# Substitutions in an antibody Fv designed against a TipAS domain protein

## The starting design

The starting design is an antibody Fv modelled against a TipAS antibiotic-recognition domain-containing protein from an Actinomycetota bacterium. All structures and outcomes here are computed predictions, untested by experiment. Numbering runs sequentially along each chain.

Target: MQSNYHSSQYQNNYTKEQNQQFTEQFSLITARFQELMLQGLPPTSEEAQAAVKAQYEFTTQFWQPNKEAFKSLAMTYILPTEYSKFYQKLGDGLGQYVYEAICYWSDNNLN

Starting design: VH: EVQLVESGGGLVQPGGSLRLSCAASEIDISKYAMRWVRQAPGKGLEWVSDITSRGTTYYADSVKGRFSISRDNSKNTMYLQMSDLRAEDTAVYYCARASYRPAEGKGVWGQGTTVTVSS VL: DIQMTQSPASLSASVGDRVTISCQASQDITNDLNWYQHKPGRAPKLLIFDASKLQTGVPSRFSGSGSGTHFTLTISSLQPEDIATYYCLQLYKSPVTFGGGTKVEIK

Folding the sequences together gives this model.
Amino acid sequence: MQSNYHSSQYQNNYTKEQNQQFTEQFSLITARFQELMLQGLPPTSEEAQAAVKAQYEFTTQFWQPNKEAFKSLAMTYILPTEYSKFYQKLGDGLGQYVYEAICYWSDNNLN
Amino acid sequence: EVQLVESGGGLVQPGGSLRLSCAASEIDISKYAMRWVRQAPGKGLEWVSDITSRGTTYYADSVKGRFSISRDNSKNTMYLQMSDLRAEDTAVYYCARASYRPAEGKGVWGQGTTVTVSS
Amino acid sequence: DIQMTQSPASLSASVGDRVTISCQASQDITNDLNWYQHKPGRAPKLLIFDASKLQTGVPSRFSGSGSGTHFTLTISSLQPEDIATYYCLQLYKSPVTFGGGTKVEIK
Repeated sequence: MQSNYHSSQYQNNYTKEQNQQFTEQFSLITARFQELMLQGLPPTSEEAQAAVKAQYEFTTQFWQPNKEAFKSLAMTYILPTEYSKFYQKLGDGLGQYVYEAICYWSDNNLN
Repeated sequence: EVQLVESGGGLVQPGGSLRLSCAASEIDISKYAMRWVRQAPGKGLEWVSDITSRGTTYYADSVKGRFSISRDNSKNTMYLQMSDLRAEDTAVYYCARASYRPAEGKGVWGQGTTVTVSS
Repeated sequence: DIQMTQSPASLSASVGDRVTISCQASQDITNDLNWYQHKPGRAPKLLIFDASKLQTGVPSRFSGSGSGTHFTLTISSLQPEDIATYYCLQLYKSPVTFGGGTKVEIK
């Protein structure tokens, strides 16, 4: 799995072991979203919103997004970017699913 | 046309077993979560069990430990193995695709198969 | 588990009447609610998803409204073919759960 999930937020002072841990953490979160989408649970479901919270907490290891910033990050999952290509490779519609989940969570949890 | 067809229902004594099948056509069930829902005579619809595309299973408390959902993707078929059957399990059993978004809008439920548990 | 309470359990109305069916969730379920029509001997049919969105092929006399804990299915002008039992289903939290149903009859 290519680790471009935080390229704009990535700092080059992390060790190889730290970057491996970040990649694993992101992979687990992404796999959870895919599981939920394939289960047929909506992106606004309790389980999907808990997965967004995990992604938010992961993101705060690098920077602290506000509402608009987190929604802007999620927009890259549906625009023609490397992030949307990454999600499309994992499953049709996954980028859109995560985008909708993050937007709902951000509207209800961030300023 | 996407179709789900249930089979395997019938008359069984309390404590007995049955295996229900849900055969799919024009949909590849390996990509979707699948669901069993039942309706006892004179009662409403009751969720029974789900199986995800990756094989994770969920059960209603009323059937946990007695029913087992499974899938055989090579046969495009889902199953419900029912054991230790009780009178309250008497119902029409429907299979369905579990989905939050009906993108194509098609009916993705079967017509049902009847299970009667009677001595 | 989230409990879904439908009311009324049954109703009778005349052709052309406006019919309203309620569904109450035991907790906030956002808009994660579907409405189904079920006729005996037939597969259940999806009418409304995301609380208010009309499924393709469903007559426009059906509409859904509400969010959070209180939801309504409305039939603006009841037709003879609308005789059925109607169910809400929450998809907010596993396990998904149905309401008890509302049986609609013609007087």

The Fv straddles the target's Gly40–Ser45 loop and the flanking helices. Heavy-chain CDR-H1 and CDR-H2 meet target Gln34, Leu38 and Gln39, while CDR-H3 lies against the loop and reaches Tyr97 and Glu100. The light chain covers target Pro42, Thr44 through Glu47, and Tyr104. Each variant is compared with the template, the best design up to that point.

## Heavy-chain Ser53 to Leu; light-chain Tyr92 to Arg and Ser94 to Tyr

With these substitutions in place, predicted binding falls sharply. Light-chain Tyr92 rests against target Thr44, Ser45 and Glu46, and Ser94 hydrogen-bonds to Glu47, whereas heavy-chain Ser53 only grazes Leu38. The variant cannot be placed reliably, so the light-chain changes are suspects rather than proven causes.

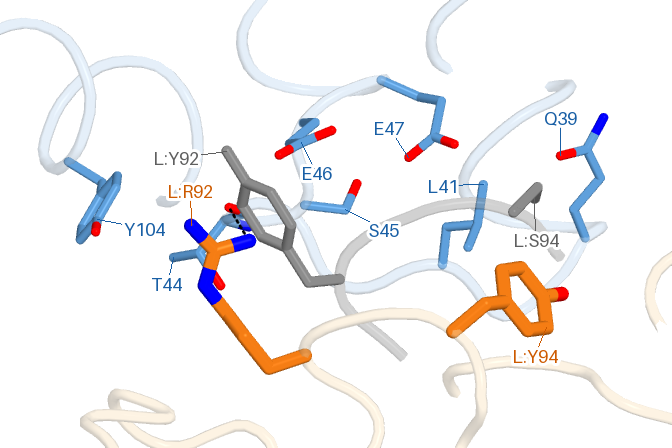
Light-chain Tyr92 to Arg and Ser94 to Tyr near target Thr44 through Glu47, with old side chains gray, new ones orange and target residues blue. In every panel, a dashed line is a polar contact in that particular model; the text goes by what most predictions agree on, which may be fewer bonds.

## Heavy-chain Thr56 to Ser; light-chain Thr30 to Asn and Leu91 to Glu

The predicted effect on binding is strongly detrimental, and no dependable complex emerges. In the template, heavy-chain Thr56 skims target Glu35, light-chain Thr30 contacts Tyr104, and Leu91 packs against Pro42. A carboxylate beside that nonpolar proline ring is plausibly costly, though it is not tested alone.

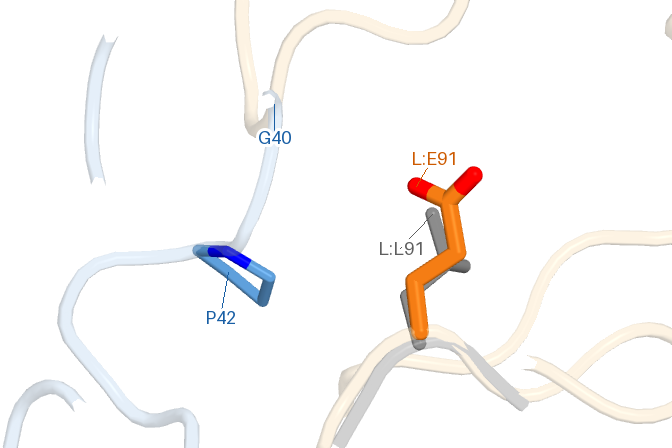
Light-chain Leu91 to Glu, superimposed on the template's pose, with target Gly40 and Pro42.

## Heavy-chain Ala33 to Ser and Arg54 to Thr; light-chain Thr30 to Ile

This combination appears favorable to predicted binding, and it becomes the template. Heavy-chain Ser33 keeps alanine's contacts and adds hydrogen bonds to the backbone of target Leu38 and Gln39. Thr54 gives up arginine's bond to Gln34, and heavy-chain Tyr58 exchanges its bond to Gln39 for one to Glu35. Light-chain Ile30 offers target Tyr104 a more hydrophobic partner. Either the new hydroxyl or the isoleucine could account for the gain.

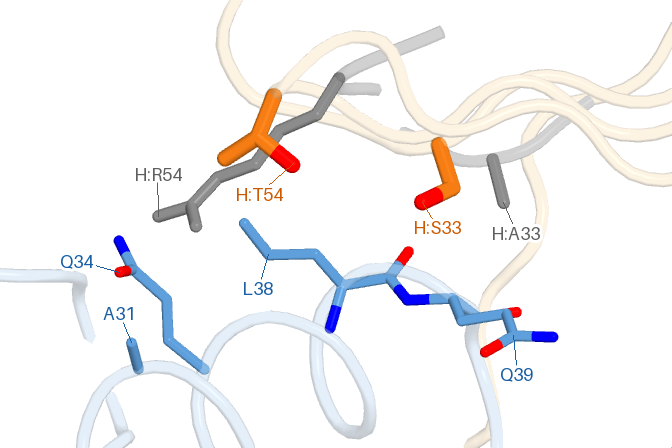
Heavy-chain Ala33 to Ser and Arg54 to Thr beside target Gln34, Leu38 and Gln39.

## Heavy-chain Tyr58 to Gln and Tyr100 to Ser; light-chain Ser94 to Tyr

This variant is predicted to be much the weaker binder, and its position is uncertain. It removes the heavy-chain rings that meet target Glu35 and Gln39 (Tyr58) and Gly40 through Pro43 and Tyr97 (Tyr100). It also replaces light-chain Ser94, now bonded to Gln39 and Glu47, so the cause cannot be isolated.

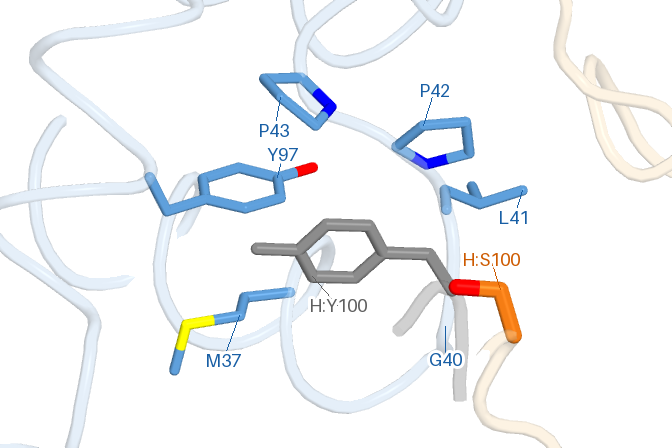
Heavy-chain Tyr100 to Ser, overlaid on the template's pose, with target Met37, Gly40 through Pro43, and Tyr97.

## Heavy-chain Lys31 to Tyr and Tyr58 to Thr; light-chain Tyr92 to Gly

With these changes, computed binding drops steeply, leaving no trustworthy pose. Heavy-chain Lys31 hardly reaches target Leu38, but both replaced tyrosines sit in the interface. Threonine is probably too short to reach target Glu35, and glycine leaves no side chain to cover Thr44 through Glu46.

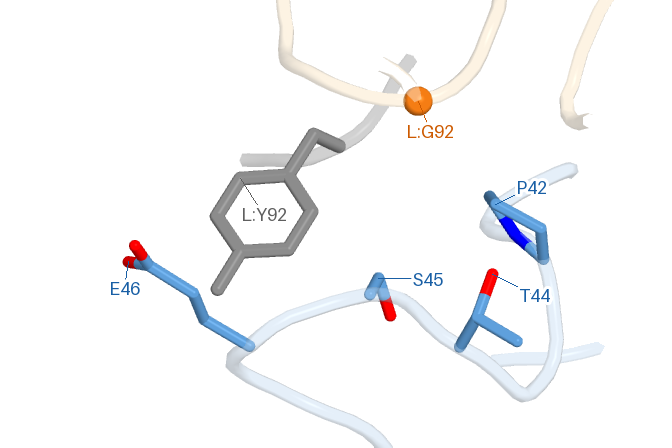
Light-chain Tyr92 to Gly beside target Pro42, Thr44, Ser45 and Glu46.

## Heavy-chain Tyr58 to Lys

The effect on modelled binding is detrimental. Tyrosine hydrogen-bonds to target Glu35 and packs against Gln39, whereas lysine makes no lasting contact, despite the nearby acid. Light-chain Ser94 also loses its bond to Gln39. A rigid ring with a polar tip seems to suit this helix better than a flexible cation.

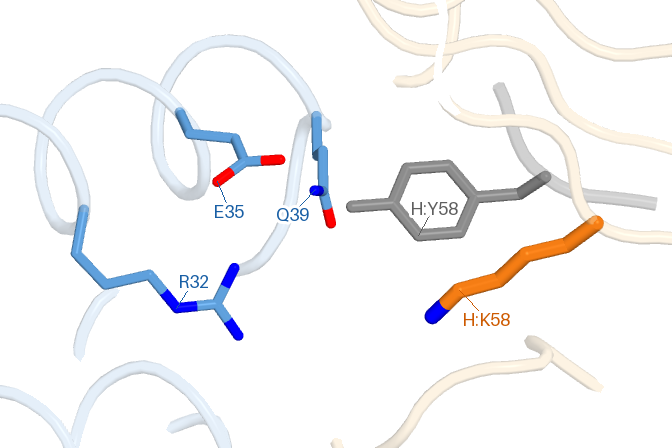
Heavy-chain Tyr58 to Lys near target Arg32, Glu35 and Gln39.

## Light-chain Asp32 to Ile

This substitution appears highly unfavorable to predicted binding. Aspartate lies against target Pro42 and hydrogen-bonds to Thr44, and with isoleucine the complex is no longer well defined. A hydrocarbon side chain cannot accept that bond, which suggests that the position needs polarity.

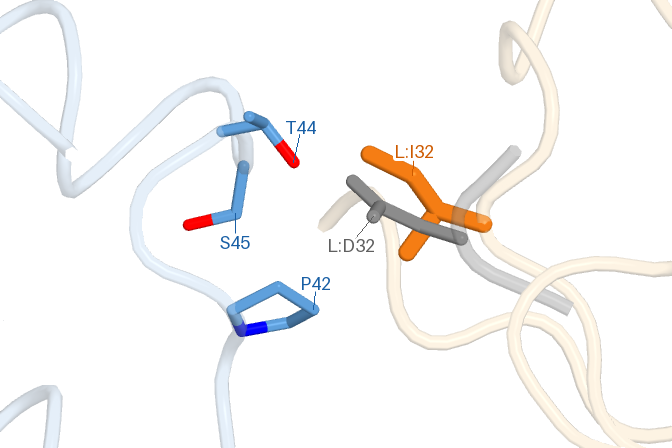
Light-chain Asp32 to Ile beside target Pro42, Thr44 and Ser45.

## Heavy-chain Lys31 to Arg and Ser53 to His; light-chain Ser94 to Phe

The variant is expected to bind far more weakly than the template, and it finds no clear placement. Both heavy-chain positions merely brush target Leu38, whereas light-chain Ser94 bonds to Gln39 and Glu47. An aromatic ring may crowd that polar site, although such rings are only tried alongside other changes.

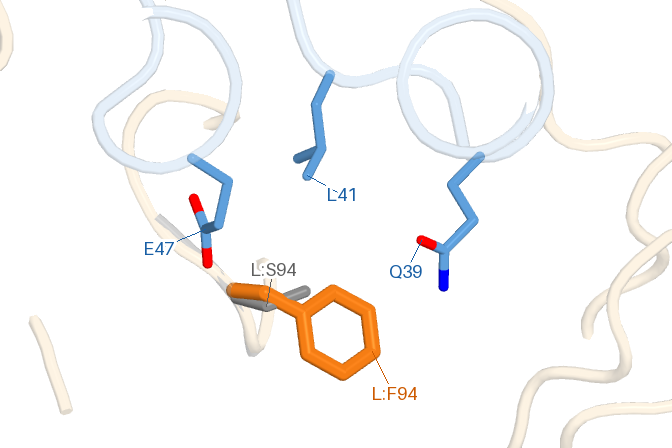
Light-chain Ser94 to Phe near target Gln39, Leu41 and Glu47.

## Heavy-chain Tyr32 to Arg and Ser33 to Val; light-chain Leu91 to Arg

With this set in place, predicted binding falls. Heavy-chain Val33 packs against target Leu38 and Gln39 but loses serine's hydrogen bonds, and Arg32 loses tyrosine's marginal contact with Leu38. Light-chain Arg91 retains the Pro42 contact and bonds to the Gly40 backbone, while heavy-chain Tyr100 loses its own bond there. The new contacts apparently do not repay the losses.

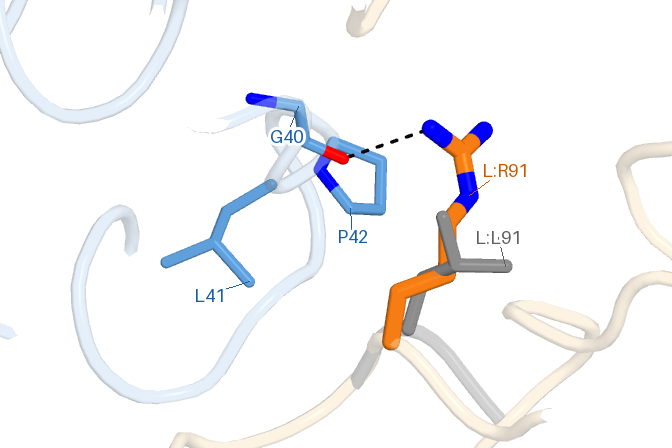
Light-chain Leu91 to Arg beside target Gly40, Leu41 and Pro42.

## Heavy-chain Ser33 to Arg and Ser53 to Thr; light-chain Tyr92 to Phe

The computed effect on binding is severely detrimental, with no reliable pose. Heavy-chain Ser53 is peripheral, and phenylalanine preserves the light-chain ring that faces target Thr44 through Glu46. The likeliest cause is therefore arginine's bulk where heavy-chain Ser33 closely approaches the Leu38 and Gln39 backbone, though this is inference.

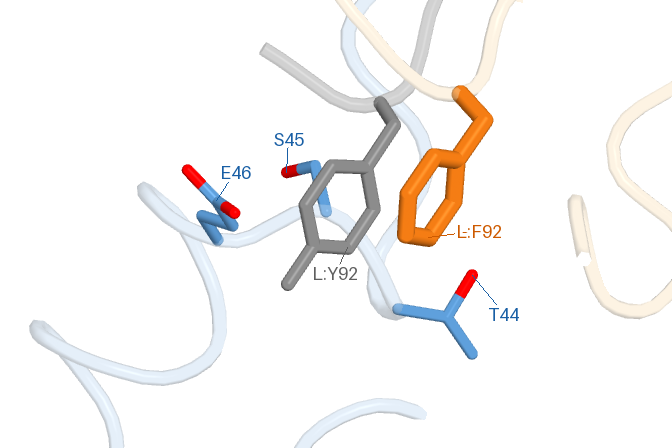
Light-chain Tyr92 to Phe beside target Thr44, Ser45 and Glu46.

## Heavy-chain Tyr100 to Gln

On its own, this substitution proves very unfavorable to modelled binding. Tyrosine spans target Gly40, Leu41, Pro42, Pro43 and Tyr97, whereas the glutamine variant cannot be positioned with confidence. Prolines pack well against aromatic faces, and a flexible amide probably cannot replace that surface.

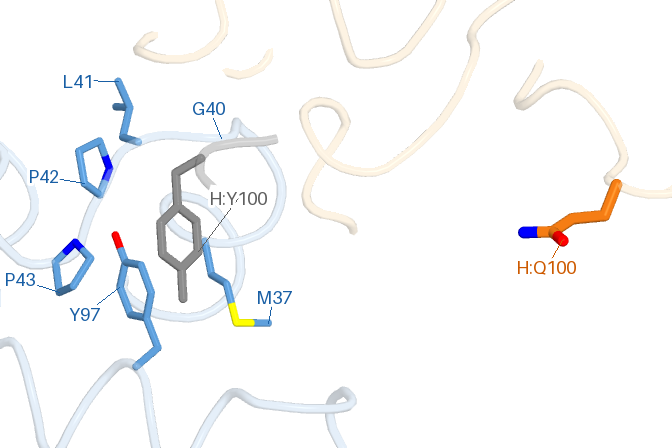
Heavy-chain Tyr100 to Gln, superimposed on the template's pose, with target Met37, Gly40 through Pro43, and Tyr97.

## Heavy-chain Ala98 to Val

This variant is predicted to be much the stronger binder and becomes the template. Alanine scarcely reaches target Leu38, Gln39 and Gly40, while valine packs against Gln39, perhaps filling a gap. Heavy-chain Arg35 gains a bond to the Gln39 backbone, Thr52 meets Leu38, and Tyr100 gains Met37 but loses Leu41 and its Gly40 bond. Light-chain Ser94 releases Gln39. The benefit may thus involve a wider resettling of the interface.

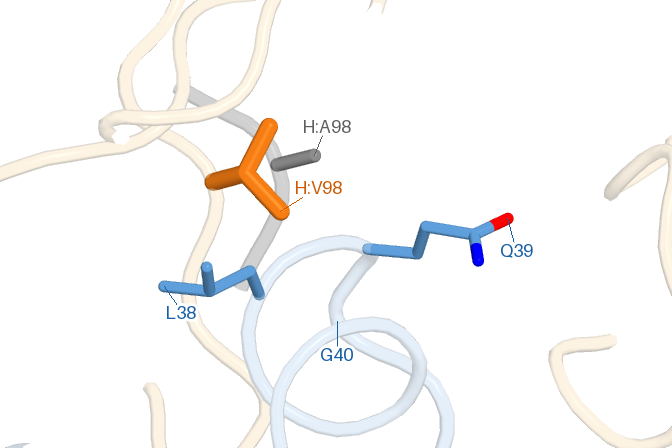
Heavy-chain Ala98 to Val beside target Leu38, Gln39 and Gly40.

## Heavy-chain Thr52 to Val and Arg101 to Phe; light-chain Asp32 to Tyr

With these substitutions, expected binding falls greatly, and the pose becomes indeterminate. Valine might preserve heavy-chain Thr52's contact with target Leu38, but phenylalanine cannot form Arg101's salt bridge with Glu100. Light-chain Asp32 is also removed from its partner Thr44, a loss that could suffice, judging by the isoleucine variant.

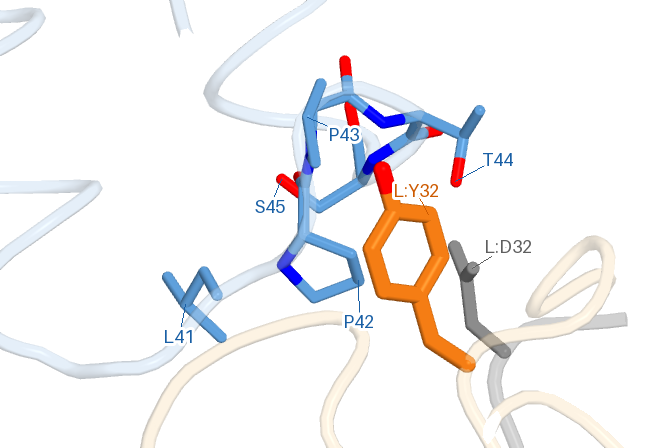
Light-chain Asp32 to Tyr, overlaid on the template's pose, with target Leu41 through Ser45.

## Heavy-chain Ser33 to Tyr

The predicted effect on binding is strongly detrimental. Tyrosine packs against target Leu38 and Gln39 but forfeits serine's bond to the Leu38 backbone. Heavy-chain Thr52 and Tyr58 lose their packing on these same residues, although light-chain Ser94 regains Gln39. Together with the valine and arginine variants, this suggests that the site has little room.

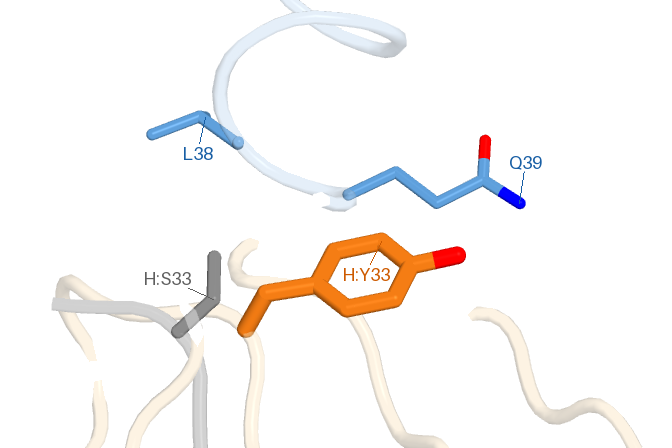
Heavy-chain Ser33 to Tyr against target Leu38 and Gln39.

## Heavy-chain Ile29 to Leu; light-chain Gln55 to His and Leu91 to Ile

This combination appears favorable to computed binding and is carried forward. Heavy-chain position 29 and light-chain position 55 have no stable target contact before or after, and light-chain Ile91 meets target Pro42 as leucine does. Heavy-chain Arg35 and Val98 lose their contacts with Gln39. The contacts do not explain the improvement.

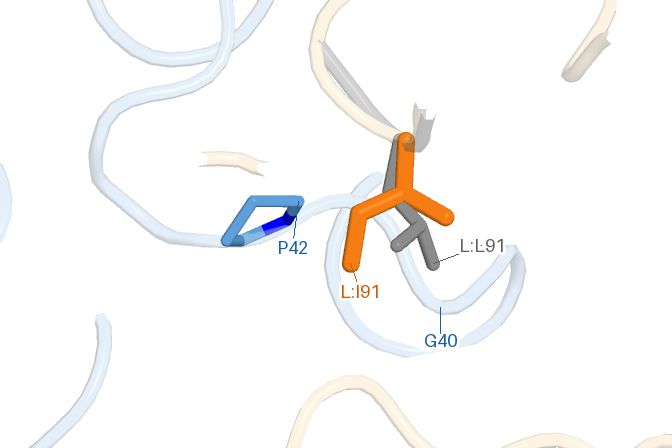
Light-chain Leu91 to Ile beside target Gly40 and Pro42.

## The final design and what the target asks of a binder

This last variant is the best overall, with a confidently modelled interface and much stronger predicted binding than the starting design. It carries heavy-chain Ile29 to Leu, Ala33 to Ser, Arg54 to Thr and Ala98 to Val, with light-chain Thr30 to Ile, Gln55 to His and Leu91 to Ile.

Final design: VH: EVQLVESGGGLVQPGGSLRLSCAASEIDLSKYSMRWVRQAPGKGLEWVSDITSTGTTYYADSVKGRFSISRDNSKNTMYLQMSDLRAEDTAVYYCARVSYRPAEGKGVWGQGTTVTVSS VL: DIQMTQSPASLSASVGDRVTISCQASQDIINDLNWYQHKPGRAPKLLIFDASKLHTGVPSRFSGSGSGTHFTLTISSLQPEDIATYYCLQIYKSPVTFGGGTKVEIK

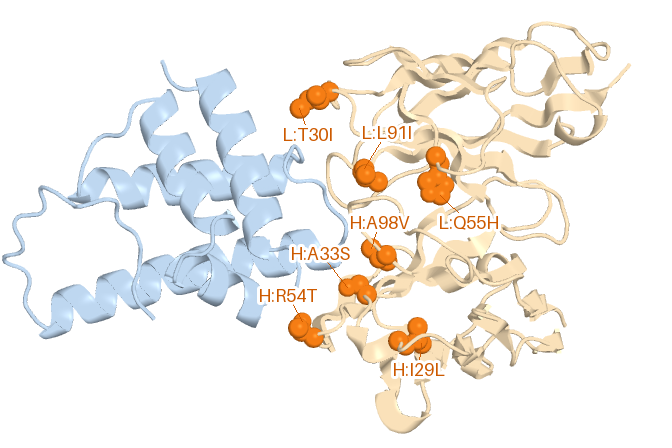
The final complex, with the target pale blue, the binder pale orange and side chains that differ from the start as orange spheres.

The predictions favor enclosing the target's Pro42 loop with aromatic heavy-chain Tyr100, an aliphatic residue at light-chain position 91, and light-chain Asp32 bonded to target Thr44. Along the Glu35–Gln39 stretch, they favor a small residue such as serine at heavy-chain position 33, tyrosine at 58 and valine at 98.

With less direct evidence, they support keeping light-chain Tyr92 and Ser94 against target Glu46 and Glu47, and light-chain Ile30 against Tyr104. The salt bridges from heavy-chain Arg101 to target Glu100 and from light-chain Lys93 to Glu46 persist, though neither is probed alone.

The changes most clearly disfavored are bulk at heavy-chain position 33, loss of the ring at heavy-chain 58 or 100, and a hydrophobic replacement for light-chain Asp32. Charge at light-chain position 91 and aromatics at 94 also fare poorly, but are tested only in combination.